A binder for this site on thymidylate kinase from Actinomycetes had to cover a largely nonpolar helical surface, rich in leucine and valine, while accommodating the carboxylates, histidines and exposed loop backbone around it. The chemical problem was to exclude water from the hydrocarbon without leaving those polar groups short of partners. Every structure and every effect on binding described here was computed, not measured.

Target sequence: MNVEGTNGVGKTHLSRQAAERLGPRCVPLVELPDAPPAGLPGQVIAALHQDGDLFLRTGHPRTETLLLMGLQVHRFESLGPVTPGQVVLEDRGPHSVAIYQAAVLAETEQHSDEQALTTAWHILSTIESWRPQPTATILLFDDPRRCLQRFEQRIGRTATASERSLMARADRLYRLLAHTQQGQYYVLDRQQVDEPHAVAFITDVCQRAAAAATPKGAVPCPTGT

Starting binder sequence: QSNFKSKEAEVEILKLGAAFLRELKEKNKGKKNPEEFAAFADRGVELALSDVRQLEREIAAEQ

Co-folded model of the target and the binder:
Amino acid sequence: MNVEGTNGVGKTHLSRQAAERLGPRCVPLVELPDAPPAGLPGQVIAALHQDGDLFLRTGHPRTETLLLMGLQVHRFESLGPVTPGQVVLEDRGPHSVAIYQAAVLAETEQHSDEQALTTAWHILSTIESWRPQPTATILLFDDPRRCLQRFEQRIGRTATASERSLMARADRLYRLLAHTQQGQYYVLDRQQVDEPHAVAFITDVCQRAAAAATPKGAVPCPTGT
Amino acid sequence: QSNFKSKEAEVEILKLGAAFLRELKEKNKGKKNPEEFAAFADRGVELALSDVRQLEREIAAEQ
């Protein structure tokens, strides 16, 4: 399963607290730049993070999109054995690639939000052809102004106009995704719940995903367990 | 000047990316949709190396 949302929404903070409550039943995966894999995949992520901006933009948005899609496949295939009753909790997954790369491409190609959502759908469906979608996805929202303040506090500077524009579009795309796909996502709005309840919600979704896991070596199927 | 705009650094990222996609293609030969994935990886390599050639021309022109 994964937790998704714009920068500054608190994904990492809330995910860490949920993982702590779950203990050994949770296998947390941090964002790729924070724990790069070994070998060429790690070198690609480190280079994008070092020589790109904070959103991994180097000026080659189509190539970057394909690389980030490949990294999502690699991340899934690099998972070790998962014990029955465990859950893998991704701090950003395929949905981050889809939403952020659609936002970046929309900036370059002057797309509307609706056109960008179509691009995000195409990216997400393409990744699904090569790795399964997460078993559960949490879309985390908060007040965009508070998200920007947290982002700026973390980076130690004022966000640039380009960074603010990208974050705002990513937030709109996540909201459109939640709205157009009602029932596909767990929606968690921090404007409506406090932090203890937000952590409890993520923990509960993780426990449900862990309980739905099949024995080692079986393919999950709602009708053919 | 800018970390984002170093053309030599961009060339190195794109070359690393192409090598990564080739490695990933090889690891995925026995996976779901292997022909579709190979085409995806080949497309990514083509785009990366096209960008490298363009950047190398720009670097040479700045000399």

The starting design was a 63-residue minibinder with two main helices. Its first helix lay against a target surface that included Leu40, Val44, Leu67 and His74, and its second ran past target His60, Leu66 and Trp130. Each candidate was built from and compared with the incumbent, the best design up to that point.

Introducing p.Leu14His into the binder left its predicted affinity essentially unchanged. Leu14, in the first helix, rested against target His60 and Thr63, and histidine kept both contacts. These polar neighbors apparently accepted an imidazole as readily as an aliphatic side chain. The starting design remained the incumbent.

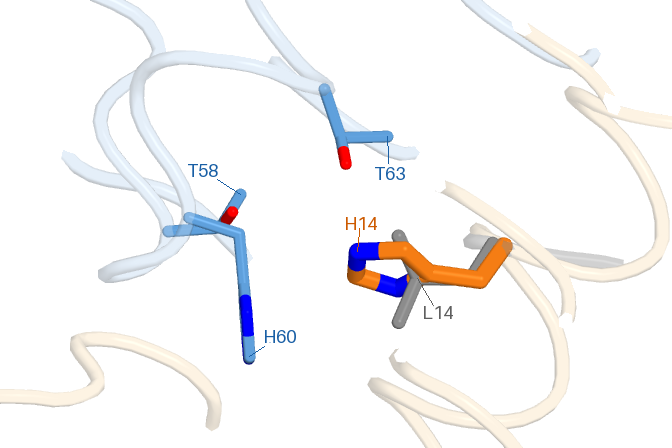
Binder p.Leu14His beside target Thr58, His60 and Thr63, with the old side chain in gray, the new one in orange and target residues in blue. In every panel, a dashed line is a polar contact in that particular model; the text goes by what most predictions agree on, which may be fewer bonds.

With p.Ala19Trp, modelled binding fell steeply. The methyl group of Ala19, in the first helix, had lain against target Leu40, whereas the tryptophan variant could not be placed reliably on the target. Although an indole suits leucine chemically, there was probably too little room for one here. The substitution was discarded.

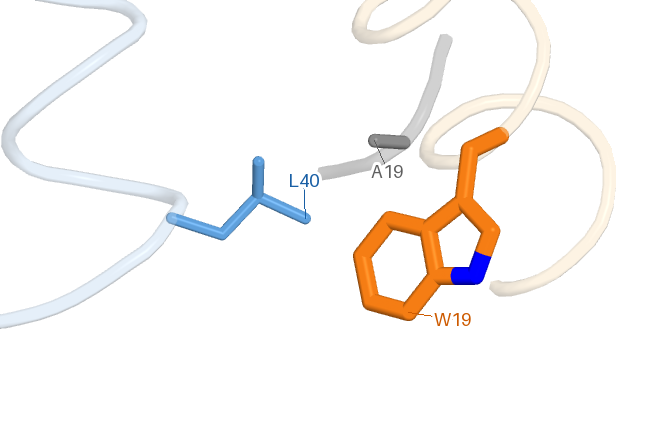
Binder p.Ala19Trp beside target Leu40.

Predicted binding strength for the p.Leu16Glu variant was far lower than for the incumbent. Leu16 of the first helix had made nonpolar contact with target Gln43, and no dependable complex emerged once it was replaced. A carboxylate may have been costly to desolvate so near target Leu40, Val44 and Ala47. Leucine was retained.

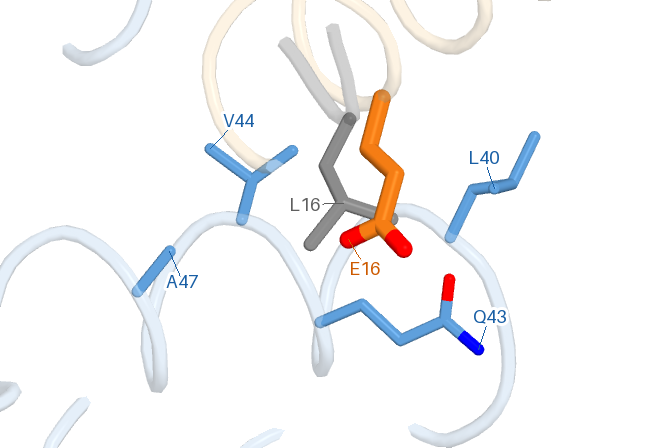
Binder p.Leu16Glu with target Leu40, Gln43, Val44 and Ala47.

According to the model, p.Gly17Ser probably lowered affinity for the target. Gly17, in the first helix, only grazed target Val44 and Leu67, and the position of the serine variant on the target was uncertain. The absence of a side chain plausibly let the helix approach closely, so that even a small polar group interfered. Glycine was kept.

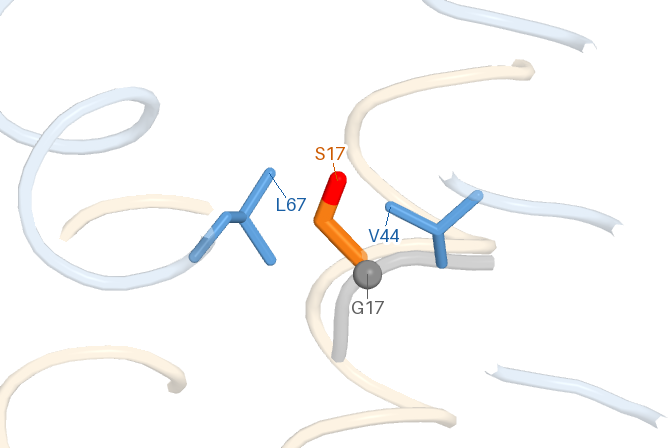
Binder p.Gly17Ser near target Val44 and Leu67.

For p.Phe20Ala, the computed direction of binding was sharply downward. Phe20 reached from the first helix into a pocket formed by target Pro41, Val44, Gly70, Leu71 and His74. The alanine variant gave no trustworthy binding mode and was rejected. A methyl group presumably left most of that pocket empty.

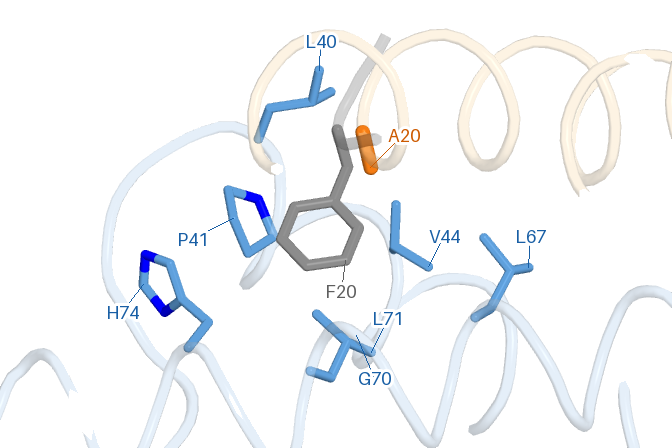
Binder p.Phe20Ala among target Leu40, Pro41, Val44, Leu67, Gly70, Leu71 and His74.

Introducing p.Gly44Asp + p.Leu55Pro greatly decreased predicted affinity. In the binder's second helix, Gly44 had lightly touched target Leu66, and Leu55 had leaned on target His60. The variant had no well-defined placement. Aspartate could have forced a charge against the leucine, and proline could have distorted the helix, but their effects were not separated. Neither was carried forward.

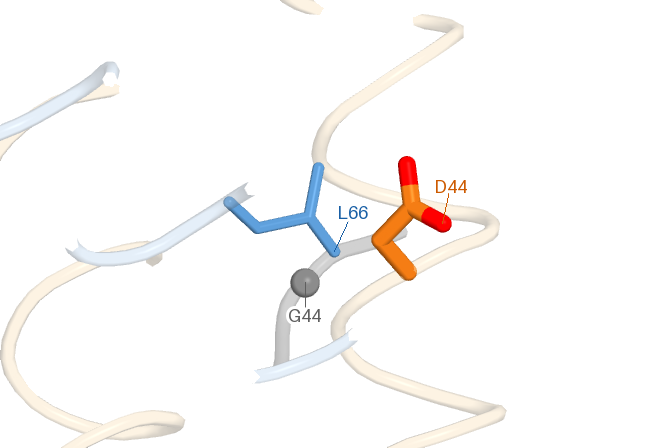
Binder p.Gly44Asp beside target Leu66.

With p.Asp51Lys, expected binding dropped markedly. Binder Asp51, in the second helix, had contacted target His60 and formed a hydrogen bond with target Thr63. Lysine is longer, oppositely charged and unable to accept a hydrogen bond when protonated, which may explain why no convincing complex was obtained. Aspartate stayed.

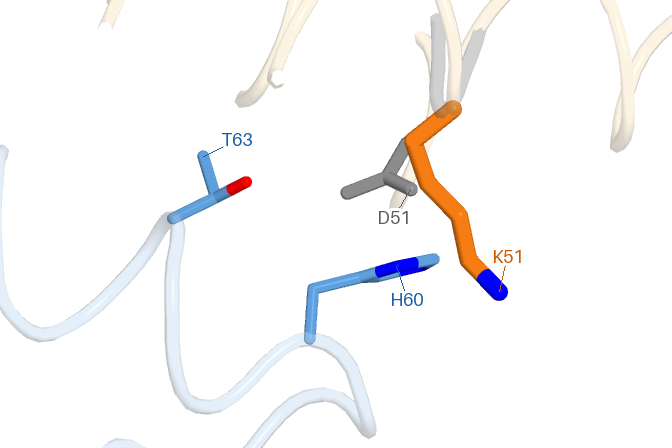
Binder p.Asp51Lys, laid onto the earlier design's pose, with target His60 and Thr63.

Binding strength for the p.Ala19Tyr variant was computed to be far below that of the incumbent. The alanine contact with target Leu40 gave way to an unresolved arrangement, as it had with tryptophan. Two aromatic residues behaving alike strengthened the inference that this position had little spare room, and alanine was kept.

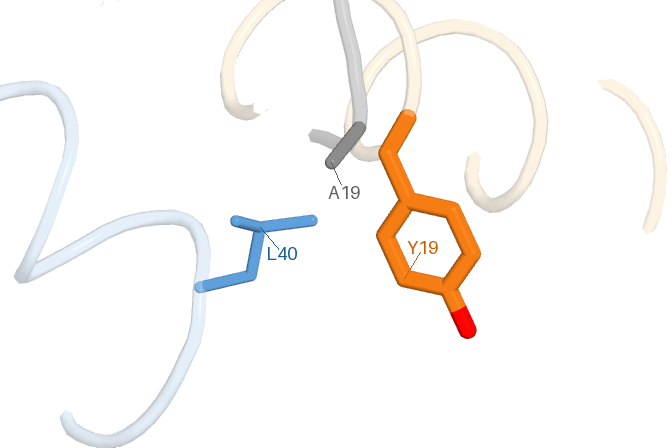
Binder p.Ala19Tyr beside target Leu40.

The model indicated that p.Leu21Val probably lowered affinity by a wide margin. Leu21, in the first helix, had met target Leu67, but the valine variant could not be positioned with confidence and was dropped. Hydrophobicity alone seemed insufficient: valine is shorter, and its branching next to the backbone makes it less suited to a helix.

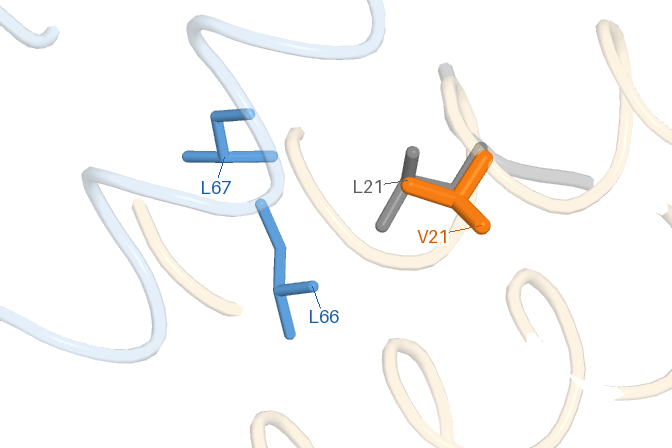
Binder p.Leu21Val with target Leu66 and Leu67.

For p.Val45Ile, the predicted direction of binding was upward. Neither residue at this second-helix position made a persistent target contact. Elsewhere, binder Asn3 gained contact with target Gly52, which binder Phe4 lost, and formed a hydrogen bond to the backbone of target Arg57, while binder Ile13 reached target Val44. Altered packing within the binder may have been responsible, but local contacts offered no explanation. This candidate became the incumbent.

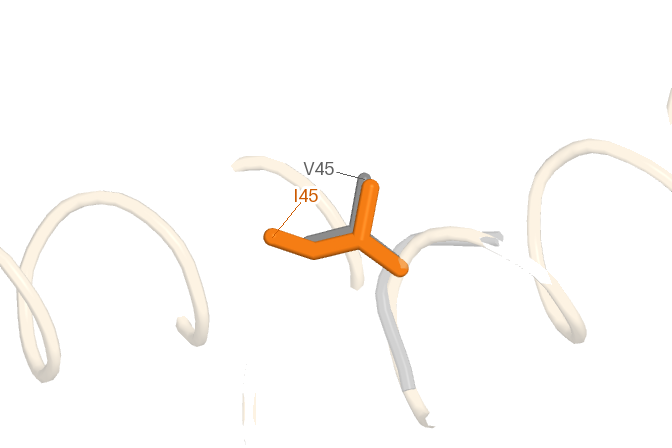
Binder p.Val45Ile, with no target residue close enough to be drawn.

Introducing p.Ile13Ala + p.Asn28Arg greatly increased predicted affinity. Both positions lay in the first helix. Ile13 had packed against target Val44, Ala47 and Leu48, whereas alanine only brushed Ala47. Asn28 had hydrogen-bonded to target Glu77, whereas arginine formed a salt bridge with it and also lay against target Val73 and Trp130.

In the adjoining binder loop, Lys31 exchanged its own salt bridge with target Glu77 for a packing contact, Lys32 met target Ser129, and Asn33 gained a backbone hydrogen bond to target Trp130. Arginine, with a charged tip on a long aliphatic stem, appeared well matched to an acid flanked by nonpolar residues, although neither substitution was examined alone. Both entered the incumbent.

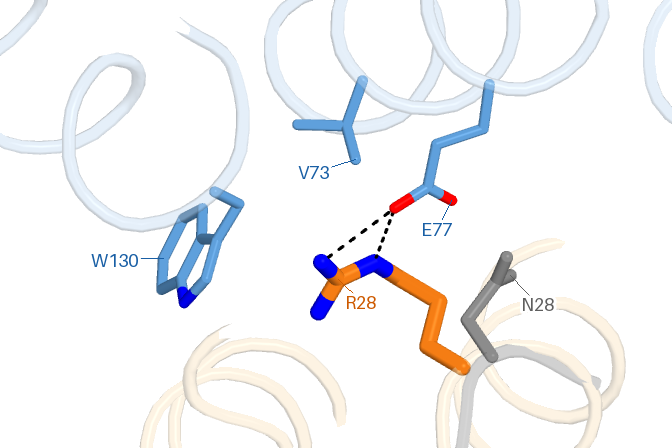
Binder p.Asn28Arg with target Val73, Glu77 and Trp130.

With p.Glu12Asn, modelled binding went up. Glu12, in the first helix, had no stable target contact, and asparagine only skimmed target Ala47. Binder Phe4, however, gained packing against target Leu48 and Gly52, and binder Lys5 formed a main-chain hydrogen bond with target Asp51. Contacts were lost between binder Glu10 and target His60, and between binder Leu47 and target Arg62. Removing a negative charge may have helped the binder's N-terminal loop settle near the acidic target residue. The substitution was carried forward.

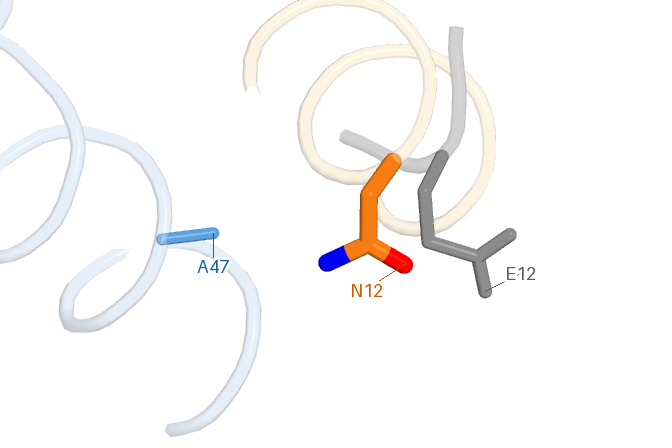
Binder p.Glu12Asn near target Ala47.

Predicted binding strength for the p.Ser2Asp + p.Leu16Phe variant was lower than for the incumbent. Position 2, in the N-terminal loop, lost its faint contact with target Gly59, while phenylalanine lay against target Gln43 as leucine had. Binder Glu10 and Leu14 gained contacts with target His60, but binder Phe4 left target Leu48, and binder Lys5 lost its main-chain hydrogen bond and salt bridge to target Asp51. Either the added charge or the larger ring could have disturbed the loop, and neither was adopted.

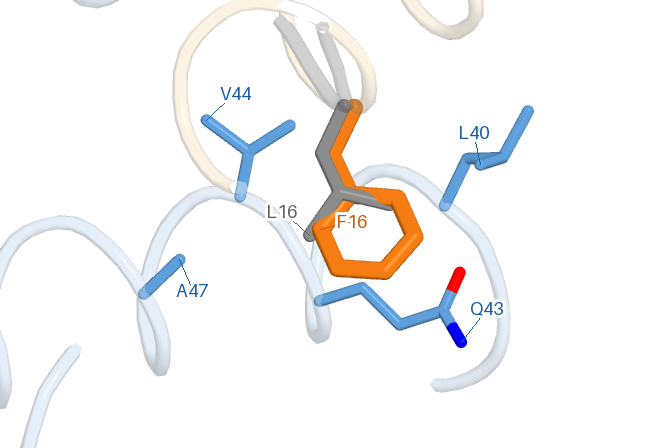
Binder p.Leu16Phe with target Leu40, Gln43, Val44 and Ala47.

According to the model, p.Ser2Leu probably did not alter affinity appreciably. The marginal contact of serine with target Gly59 disappeared, and leucine found no lasting partner. A hydrophobic group so near the chain end seemed to have nothing to bury itself against, and the incumbent stood.

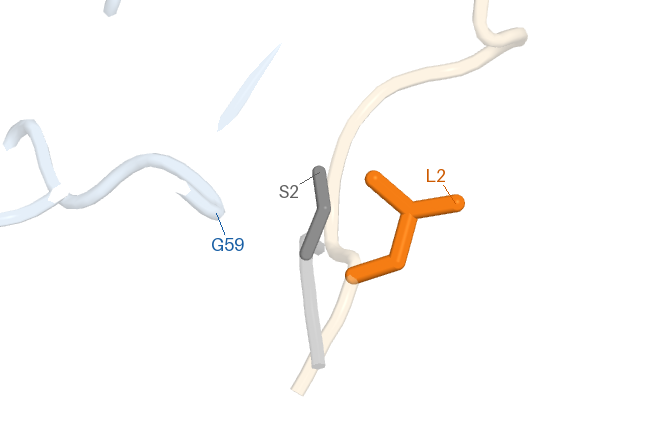
Binder p.Ser2Leu near target Gly59.

For p.Glu36Ser, computed binding showed no clear movement in either direction. Glu36, in the second helix, had glancing contacts with target Ser129 and Trp130, and serine formed a hydrogen bond to the latter. Binder Arg28 also gained a hydrogen bond to the backbone of that tryptophan, while binder Asn33 lost its bond to the same residue. These exchanges may have roughly cancelled, particularly where water competed for the same groups. Glutamate was retained.

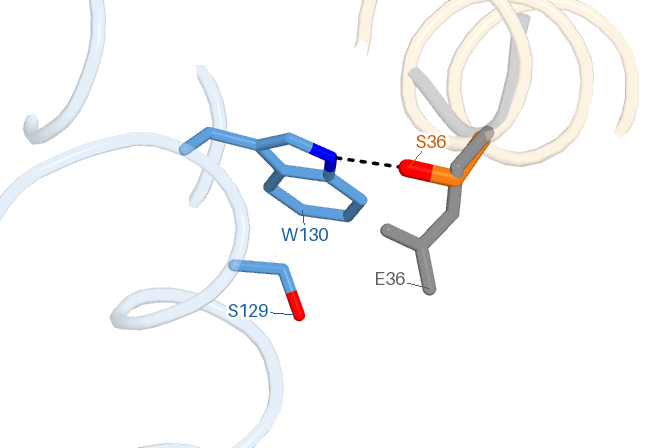
Binder p.Glu36Ser with target Ser129 and Trp130.

Introducing p.Lys31Leu into the loop between the binder's helices decreased predicted affinity. Lysine had rested against target Glu77. Leucine preserved that contact and added target Val73, but the backbone hydrogen bond between binder Asn33 and target Trp130 was lost. The extra nonpolar contact apparently did not repay the loss of that bond and of a positive charge beside the acid, so lysine stayed.

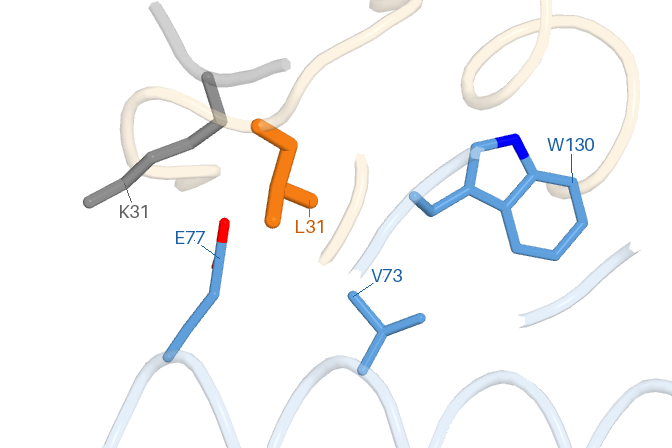
Binder p.Lys31Leu with target Val73, Glu77 and Trp130.

With p.Ala9Asp + p.Glu10Ile, expected binding stayed about level. Early in the first helix, position 9 remained at the fringe of target Asp51, while position 10 traded a hydrogen bond to the backbone of target Gly59 for packing against target Thr58. Binder Ser2 and Phe4 gained contacts with target Thr58 and Ala47, respectively, and binder Asn3 replaced packing against target Asp53 with a backbone hydrogen bond. Binder Lys5 lost its packing and main-chain bond to target Asp51. Gains and losses appeared to balance, and the pair was not adopted.

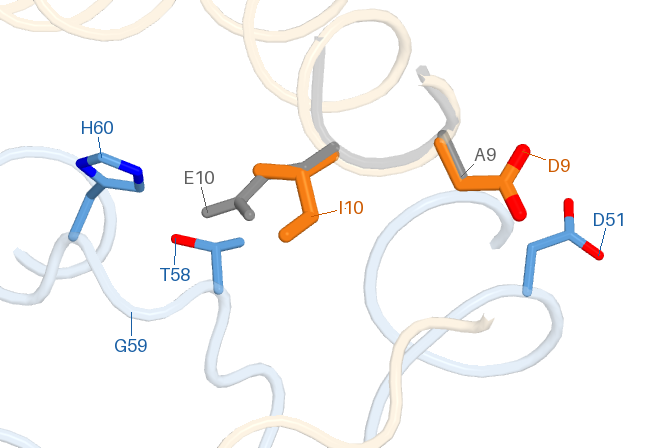
Binder p.Ala9Asp + p.Glu10Ile with target Asp51, Thr58, Gly59 and His60.

Binding strength for the p.Phe20Leu variant was predicted to be lower than for the incumbent. Leucine kept contact with target Pro41, Val44 and Leu71 and added Leu40, but no longer reached Gly70 or His74. New contacts of binder Glu10 with target His60 and binder Leu47 with target Arg62 did not compensate. Together with the larger loss for alanine, this suggested that an aliphatic side chain filled only part of a pocket suited to an aromatic ring. Phenylalanine was retained.

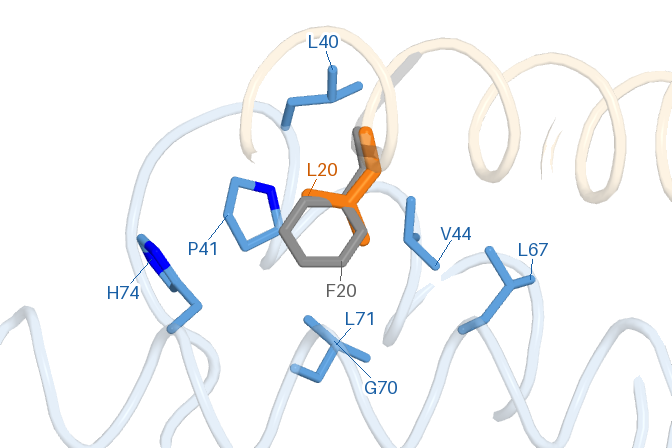
Binder p.Phe20Leu among target Leu40, Pro41, Val44, Leu67, Gly70, Leu71 and His74.

The best design overall carried p.Glu12Asn + p.Ile13Ala + p.Asn28Arg + p.Val45Ile. Its predicted binding was far stronger than that of the starting design, and its interface was modelled with confidence.

Final binder sequence: QSNFKSKEAEVNALKLGAAFLRELKEKRKGKKNPEEFAAFADRGIELALSDVRQLEREIAAEQ

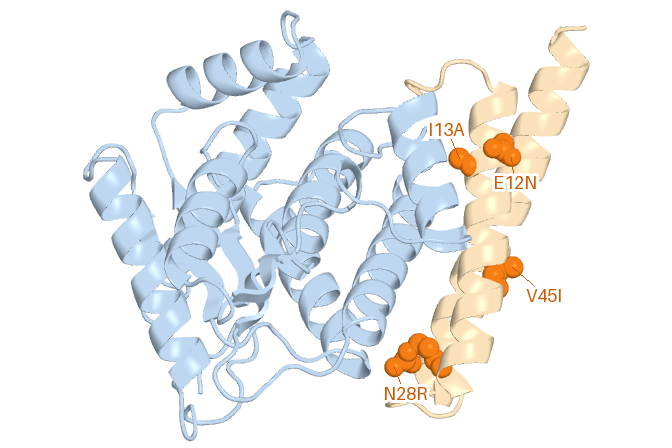
The whole final complex, with the target in pale blue, the binder in pale orange and side chains that differ from the start as orange spheres.

The predictions favored a closely fitted nonpolar face on the binder's first helix: aromatic Phe20 in the pocket between target Pro41 and His74, leucines at positions 16 and 21, and very small residues at 17 and 19. On the second helix, Phe37 and Phe40 covered the surface around target Trp130, although neither was varied, and binder Asp51 supplied hydrogen bonds to target His60 and Thr63.

At the rim, the favored design placed the long cationic side chains of Arg28 and Lys31 beside target Glu77, with the arginine assessed only together with Ala13. Its loops formed backbone hydrogen bonds around target Asp51 and Ser129. Neutral Asn12 and Ile45 were also preferred in the binder, apparently for indirect reasons.

The predictions disfavored bulk at binder position 19, serine at 17, shorter side chains at 20 or 21, a carboxylate at 16, charge reversal at 51, leucine at 31, and aspartate at 44 combined with proline at 55. Added peripheral contacts brought little predicted benefit when existing backbone hydrogen bonds were lost in exchange.